# Swaps in a nanobody against a MerR-family regulator

An arginine on a target helix is the most distinctive residue of this site: a glutamate sits just before it, a tyrosine three positions after it, and several more positive side chains lie nearby. The target is a MerR family DNA-binding transcriptional regulator from Pseudonocardiaceae, possibly one domain of the full protein. Proteins of this family typically bind DNA through a winged helix-turn-helix domain.

Target sequence: MTERETLLVGTWAAARAIGVDPKTLRRWADAGLVTPADETLGGHLRWNVTDLRMQVQRIKAERRAYRRAHD

Starting nanobody sequence: DVQLQESGGGSVQAGGSLTLSCTASGLTDSYVPMGWYRQAPGKERELIATIRLGGTTKYKDSVQGRFIITRDNTGDNTKSTVTLQMNRLKPEDTAVYYCNTLDFETADQTWGQGTRVTVSS

The predicted pose of the binder on its target:
């Protein structure tokens, strides 16, 4: 695995890296839209930013495909 | 405005089954992830199952294999119905079950009023 793939960050840093509010990222995680890479024993979420970007892009693509099929 | 209405709660003996239903109305964007949460007495509300428009589901480990979430969207309709089939119920499943939606762009959440499930030994 590359160093980039093993580097985990907290929710604030992950949200900043993908350009959303930290509350938004937490709500996405709570709703199961995105999956963190790990969670500490204290309940703090750990993120791989590259993986998170891929998850968000997949959701955006699904939304666009759905809207085009129904417009 | 989006409104959610849950139904199907009730009392059942351990090992039994129940089917919960949630109808979302007033949707302006049919692509809205929906999910089920539950809150047991004295505990925090917890996510137990979600379903996305593409059909992808996710379950909390404690219900995996026993609960099945399904979704029926009507074509041009502002309504969507999500069903939670609960099998092999345990007393630990006793809770108020809530339906939820999340707007992806705004992160706004909408909650139902809840439906009570009681599982007796």
């Amino acid at each position: 695995m590359t160093e980039r793939e093993t580097l985990l960050v907290g929710t604030w840093a992950a949200a900043r890296a993908i350009g959303v509010d930290p509350k938004t990222l937490r709500r996405w995680a709570d709703a199961g839209l995105v999956t963190p890479a790990d969670e500490t024993l204290g309940g703090h979420l750990r993120w791989n930013v590259t993986d998170l970007r891929m998850q968000v892009q997949r959701i955006k693509a699904e939304r666009r495909a759905y809207r085009r099929a129904h417009d | 405005d989006v409104q959610l209405q849950e139904s199907g709660g009730g009392s059942v003996q351990a090992g039994g089954s129940l089917t919960l239903s949630c109808t979302a109305s007033g949707l302006t964007d049919s692509y809205v992830p929906m999910g089920w949460y539950r809150q047991a007495p004295g505990k925090e509300r917890e996510l137990i199952a979600t379903i996305r428009l593409g059909g992808t589901t996710k379950y909390k480990d404690s219900v995996q294999g026993r609960f099945i979430i399904t979704r029926d969207n009507t074509g041009d309709n502002t309504k969507s119905t999500v069903t939670l089939q609960m099998n092999r119920l345990k007393p630990e499943d006793t809770a108020v079950y809530y339906c939820n939606t999340l707007d992806f762009e705004t992160a706004d959440q909408t909650w139902g009023q809840g439906t009570r499930v009681t599982v007796s030994s």

Numbering runs sequentially along each chain and is not a standard antibody scheme. The arginine is Arg63, its neighbors are Glu62 and Tyr66, and Arg58, Lys60 and Arg67 add positive charge. A second helix offers Arg27, Trp28 and Ala31, and the loop after it carries Gly32, Leu33 and Thr35.

Structures and outcomes here are both computed: a structure prediction model expects these effects, and real binding may differ. The model does not place the starting nanobody reliably on the target, so the contacts of its residues cannot be stated. Each mutant is compared with the running best, which at first is this starting design.

## T56S

Thr56 lies in CDR2 of the binder, its target contacts unknown. The swap to serine removes one methyl group and keeps the hydroxyl. Predicted affinity stays about the same, and the starting design remains the running best. Ser56 makes no lasting contact with the target, which may be why so small a change matters little.

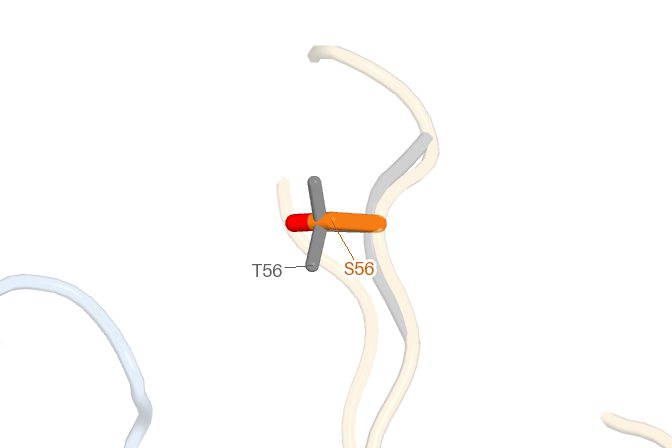
T56S in close-up, the old binder laid onto the new pose, with the old side chain gray and the new one orange; no target residue is close enough to be drawn in blue. Dashes in these pictures mark polar contacts in a single prediction; the discussion ignores those that don't recur across predictions.

## A107H

Ala107 is a small CDR3 residue, and what it touches is not established. Histidine brings a larger, polar ring. This mutant is less likely to bind, by the model, so alanine is retained. The pose remains unreliable; the added bulk may be poorly accommodated, but no contact confirms it.

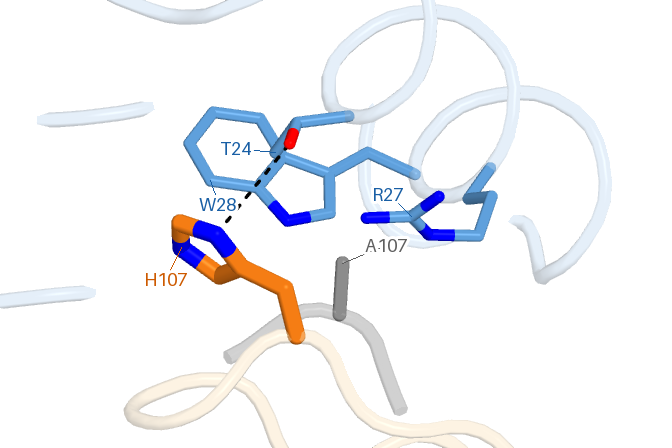
A107H in close-up, with target residues Thr24, Arg27 and Trp28.

## F104D

Phe104, also in CDR3, is a large aromatic residue whose partners are still unclear. The swap to aspartate replaces the ring with a short, negatively charged side chain. The model predicts weaker binding, and the running best does not change. Losing a broad nonpolar surface is a plausible cause, though the uncertain pose cannot show which contacts are lost.

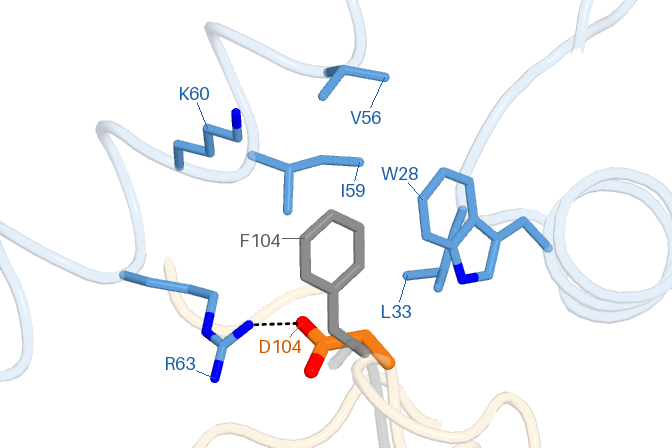
F104D in close-up, with target residues Trp28, Leu33, Val56, Ile59, Lys60 and Arg63.

## A107N

Back at Ala107, again without a dependable view of its surroundings, asparagine adds a compact amide. The swap is predicted to impair binding and is not carried forward. As with histidine, a bigger, more polar side chain does not help here, but the model gives no trustworthy contact to explain why.

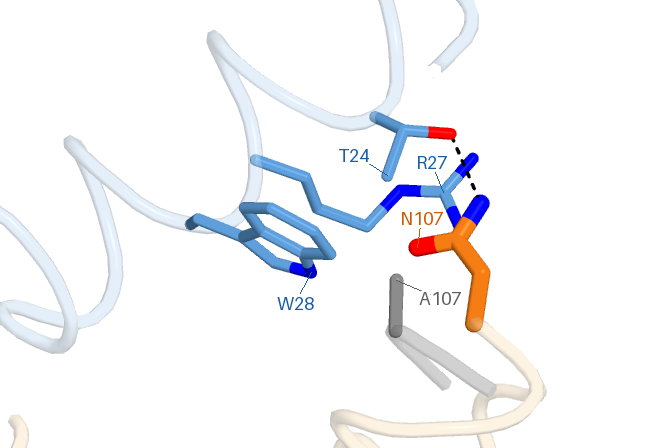
A107N in close-up, with target residues Thr24, Arg27 and Trp28.

## R52Y

Arg52 is a long, positively charged CDR2 residue with no assignable partner so far. Tyrosine exchanges the charge for an aromatic ring with a hydroxyl. The mutant is predicted to bind more weakly, leaving arginine in the running best. Loss of the positive charge may contribute; the unsettled pose leaves this open.

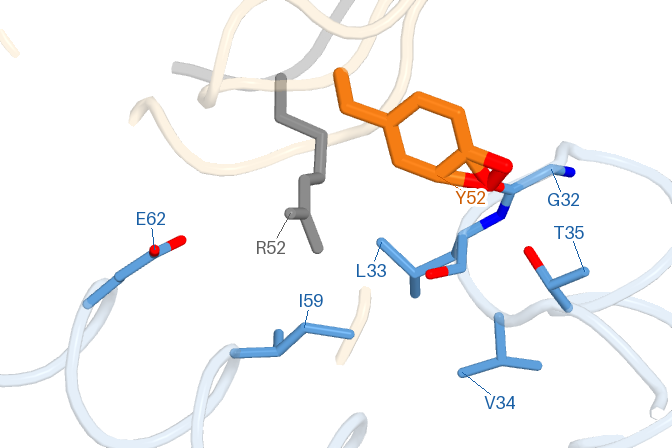
R52Y in close-up, with target residues Gly32, Leu33, Val34, Thr35, Ile59 and Glu62.

## S30V

Ser30 sits in CDR1, where its contacts cannot be read with confidence. Valine trades a small polar side chain for a branched nonpolar one. There is no clear change in predicted affinity, and serine stays. Without a reliable pose, the contacts do not explain this tolerance.

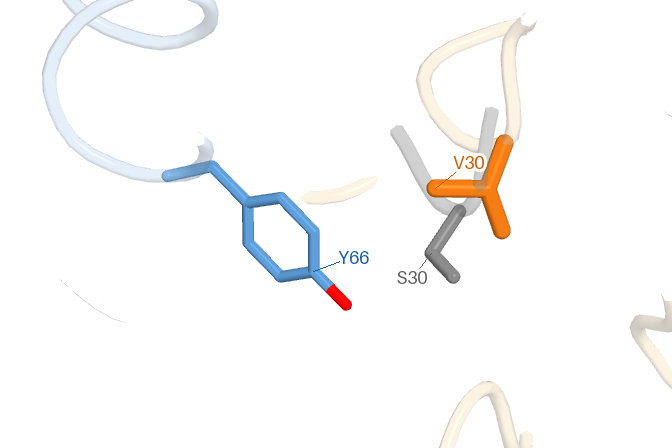
S30V in close-up, with target residue Tyr66.

## F104Q

This mutant returns to Phe104, whose contacts remain unresolved, and installs glutamine: polar like aspartate, but longer and uncharged. Predicted affinity decreases, and phenylalanine is kept. Since a charged and a neutral polar replacement both do worse, the shared loss of the nonpolar aromatic ring is a reasonable suspect.

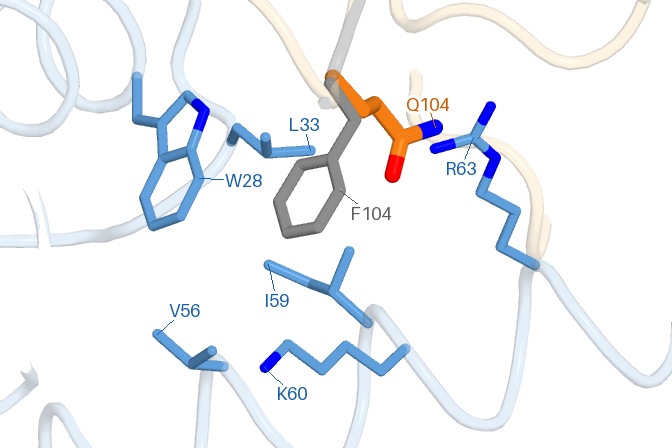
F104Q in close-up, with target residues Trp28, Leu33, Val56, Ile59, Lys60 and Arg63.

## A107G

Glycine at position 107 takes away alanine's only side-chain carbon, again from a position without known contacts. The model sees little difference between the two, and the running best stays as it is. Apparently the methyl group is not essential, though the pose is too uncertain to say more.

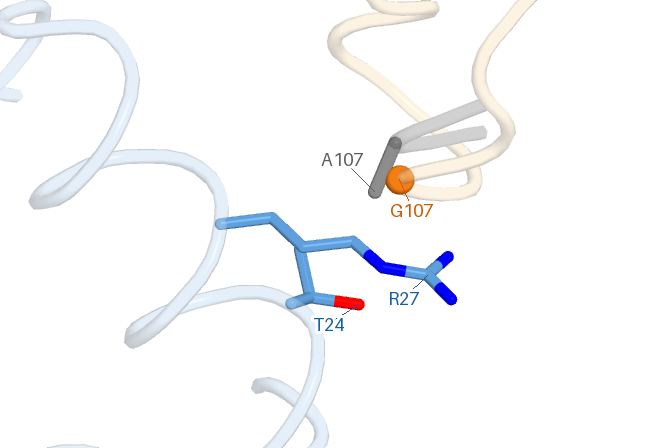
A107G in close-up, with target residues Thr24 and Arg27.

## A107L

Leucine now replaces Ala107, still without a confident account of the old contacts, and adds nonpolar bulk rather than polarity. The model again predicts weaker binding, and alanine stays. Histidine, asparagine and leucine differ in polarity but are all larger than alanine, so limited room is the simplest inference.

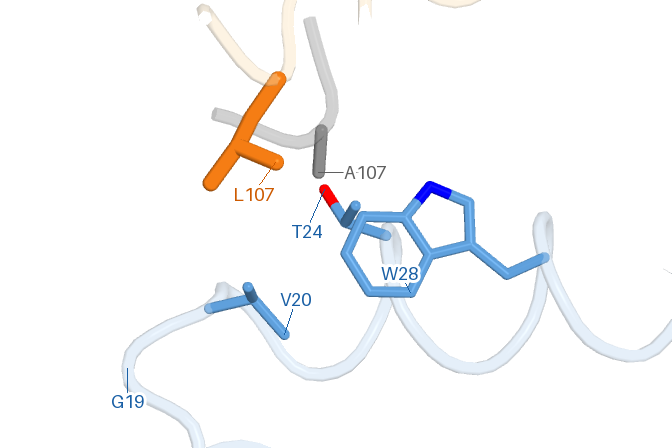
A107L in close-up, the old binder laid onto the new pose, with target residues Gly19, Val20, Thr24 and Trp28.

## Y31V

Tyr31 is a CDR1 residue with a large aromatic side chain and no established contacts. Valine is smaller and lacks the hydroxyl. By the model, this mutant is far more likely to bind; it becomes the running best, and Val31 is carried forward.

The binder now has a confident predicted pose, yet Val31 itself makes no steady contact with the target. The gain therefore cannot be traced to a new contact; removing tyrosine's bulk may simply make this pose easier to reach.

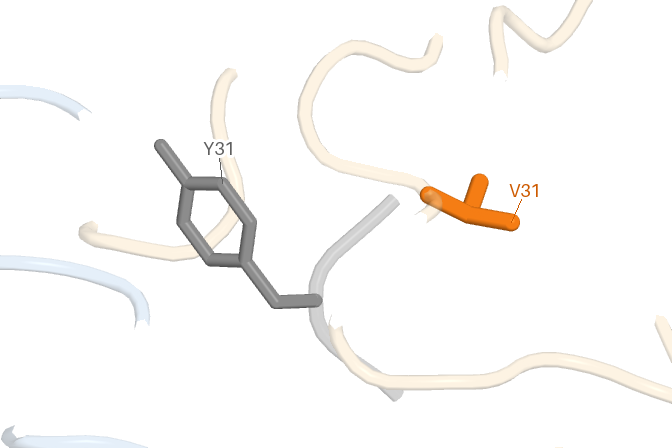
Y31V in close-up, the old binder laid onto the new pose; no target residue is close enough to be drawn.

## L53H

With contacts now readable, Leu53 in CDR2 is seen packing against Arg63 and Tyr66 of the target. Histidine replaces this nonpolar side chain with a polar ring. Predicted affinity drops sharply, and the swap is left out.

His53 keeps Tyr66 but loses Arg63. Elsewhere, the binder's Asp29 gives up its backbone hydrogen bond to Arg63 and its packing on Tyr66 and Arg67. Val31 newly packs on Arg63 and Tyr66, and Thr50 on Ala31, without making up the deficit. Leucine's nonpolar character probably suits this surface better.

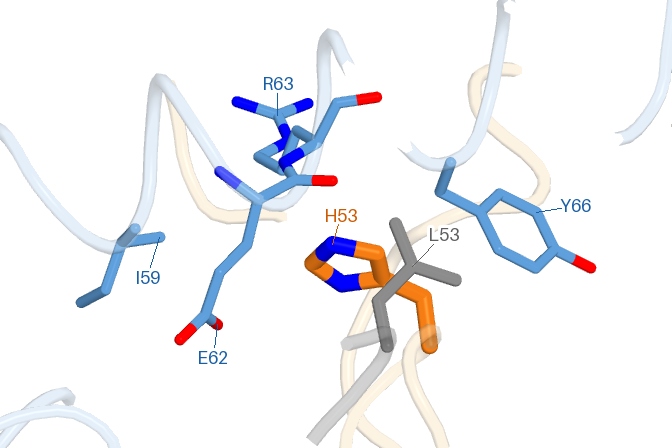
L53H in close-up, with target residues Ile59, Glu62, Arg63 and Tyr66.

## R52T

In the running best, Arg52 forms a salt bridge with the target's Glu62 and packs on Leu33, Ile59 and Glu62. Threonine is short and uncharged. The model expects this mutant to bind more weakly, so arginine is retained. Thr52 still makes a hydrogen bond to Glu62, but the salt bridge and the listed packing are gone. An uncharged partner is likely a poorer match for the glutamate, which also fits the earlier result with tyrosine.

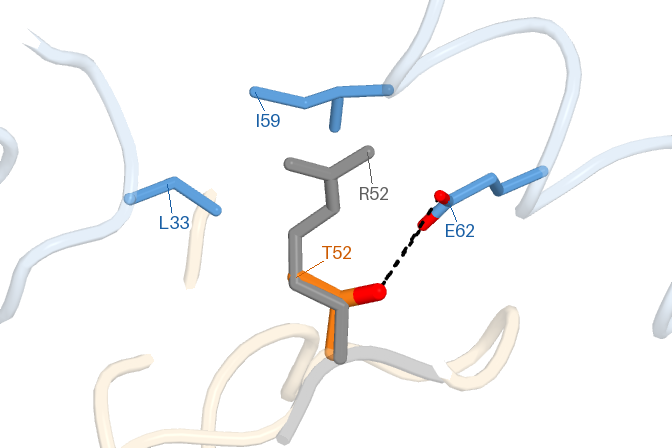
R52T in close-up, with target residues Leu33, Ile59 and Glu62.

## P33L

Pro33 in CDR1 packs on the target's Leu33. The swap gives the binder a leucine at the same number, with a longer and more flexible nonpolar side chain. The mutant is predicted to bind much more tightly and becomes the running best, now carrying Y31V + P33L.

The binder's Leu33 packs on both Ala31 and Leu33 of the target. In CDR3, Leu102 gains packing on the target's Leu33, and Phe104 on Lys60. Some contacts disappear: Arg52 with Leu33, Asn77 with Tyr66, and Glu105 with Arg63. The wider nonpolar contact probably outweighs them.

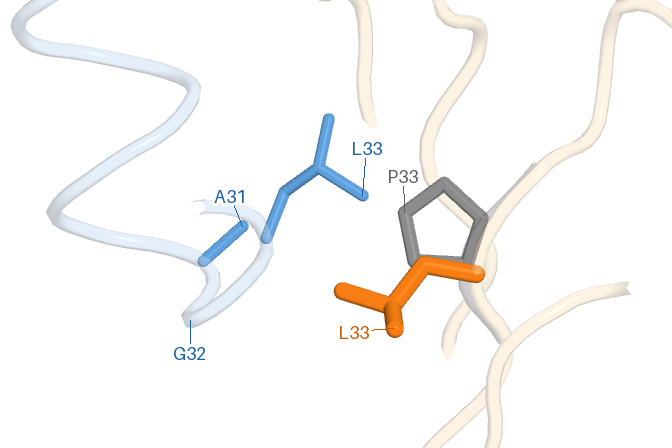
P33L in close-up, with target residues Ala31, Gly32 and Leu33.

## D29Q

Asp29, in CDR1, forms salt bridges with Arg63 and Arg67, packs on Tyr66 and Arg67, and makes a backbone hydrogen bond to Arg63. Glutamine is longer and neutral. The swap is predicted to impair binding, and aspartate stays.

Gln29 keeps the backbone hydrogen bond and packing on Tyr66, and its side chain adds a hydrogen bond to Arg63. Asn77 also packs on Tyr66. Both salt bridges are lost, however, and a negative charge likely suits two arginines better than a neutral amide.

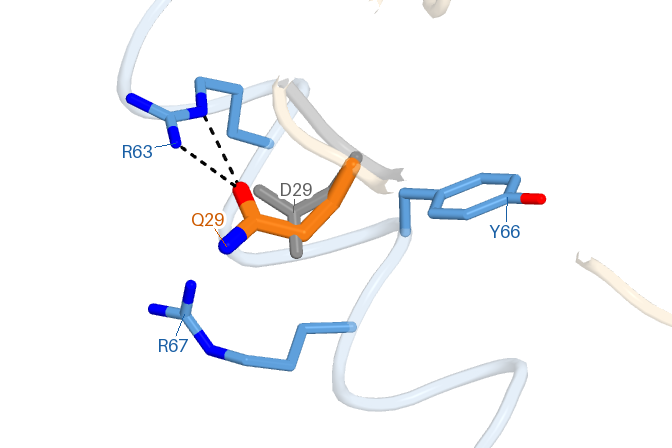
D29Q in close-up, with target residues Arg63, Tyr66 and Arg67.

## T50I

Thr50 in CDR2 only grazes Ala31 and Gly32 of the target. Isoleucine is larger and fully nonpolar. Predicted affinity is nearly unchanged, and the running best keeps threonine. Ile50 packs on Gly32, while Lys58 of the binder loses its hydrogen bond to Thr35. The two changes may roughly cancel.

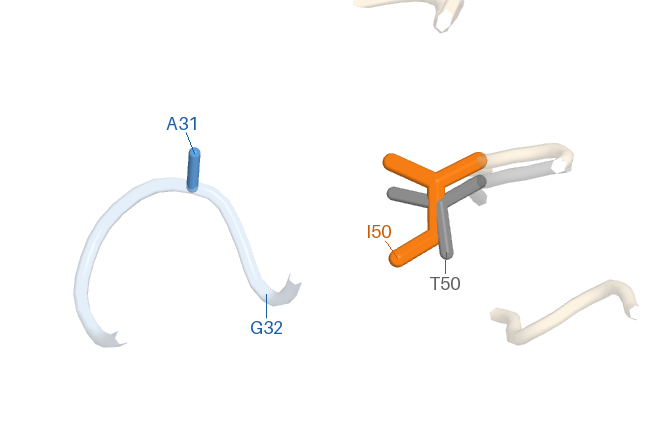
T50I in close-up, with target residues Ala31 and Gly32.

## L53S

Leu53 again packs on Arg63 and Tyr66 in the running best. Serine is shorter and polar. The model ranks this mutant as the weaker binder, and leucine remains. Ser53 scarcely reaches Tyr66, and the neighboring Gly54 loses its backbone hydrogen bond to Glu62, although Glu105 gains packing on Arg63. As with histidine, the loss of nonpolar contact is the likely reason.

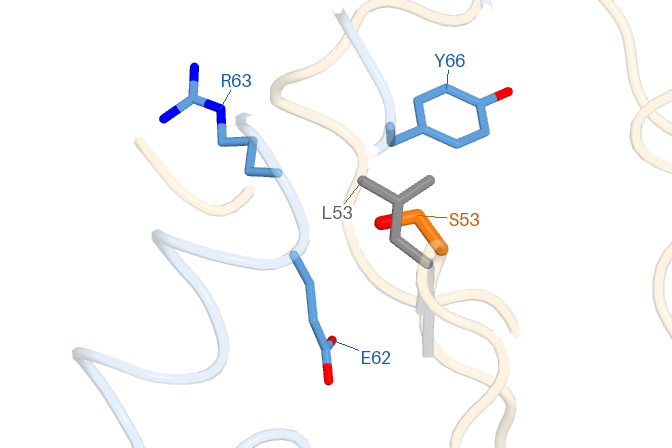
L53S in close-up, with target residues Glu62, Arg63 and Tyr66.

## The overall best: Y31V + P33L

The best design combines two CDR1 swaps and is predicted to bind far more tightly than the starting nanobody.

Final nanobody sequence: DVQLQESGGGSVQAGGSLTLSCTASGLTDSVVLMGWYRQAPGKERELIATIRLGGTTKYKDSVQGRFIITRDNTGDNTKSTVTLQMNRLKPEDTAVYYCNTLDFETADQTWGQGTRVTVSS

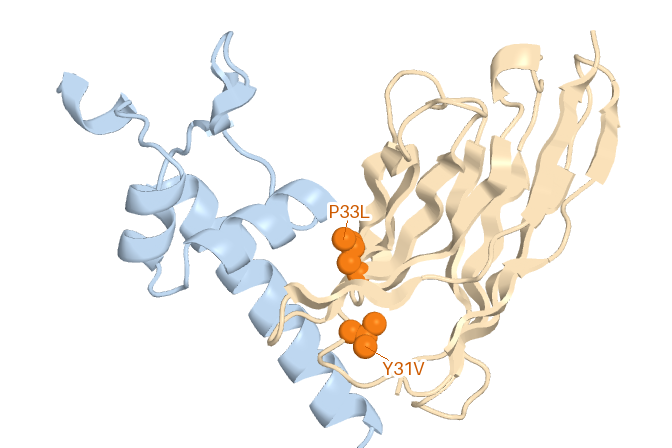
The whole final complex, with the target pale blue, the binder pale orange, and the side chains that differ from the start as orange spheres.

## What this target wants from a binder

The predictions favor matching charge around the target's helix from Arg58 to His70. A negative side chain at position 29 answers Arg63 and Arg67, and a positive one at 52 answers Glu62, even with Arg58 close by. Neutral replacements at both positions fare worse. Glu105 and Asp108 also form salt bridges, with Arg63 and Arg27, but neither is tested by a swap.

Between these charges, the site favors nonpolar side chains. Leucine at 53 suits Arg63 and Tyr66 better than histidine or serine. Leucine at 33 outdoes proline by reaching Ala31 and Leu33, alongside Val32 and Leu102. Phe104 packs on Trp28, Leu33, Ile59, Lys60 and Arg63; its two polar replacements do worse, although both were judged before a confident pose existed.

Position 107 is best kept small: alanine and glycine rank alike, while three larger residues do worse. Valine at 31 is strongly favored over tyrosine, for reasons the contacts do not reveal. Positions 30, 50 and 56 tolerate the single swap tried at each, so they offer little evident leverage. The main things to avoid are neutralizing the charges at 29 and 52, placing polar groups at 53 or 104, and adding bulk at 107.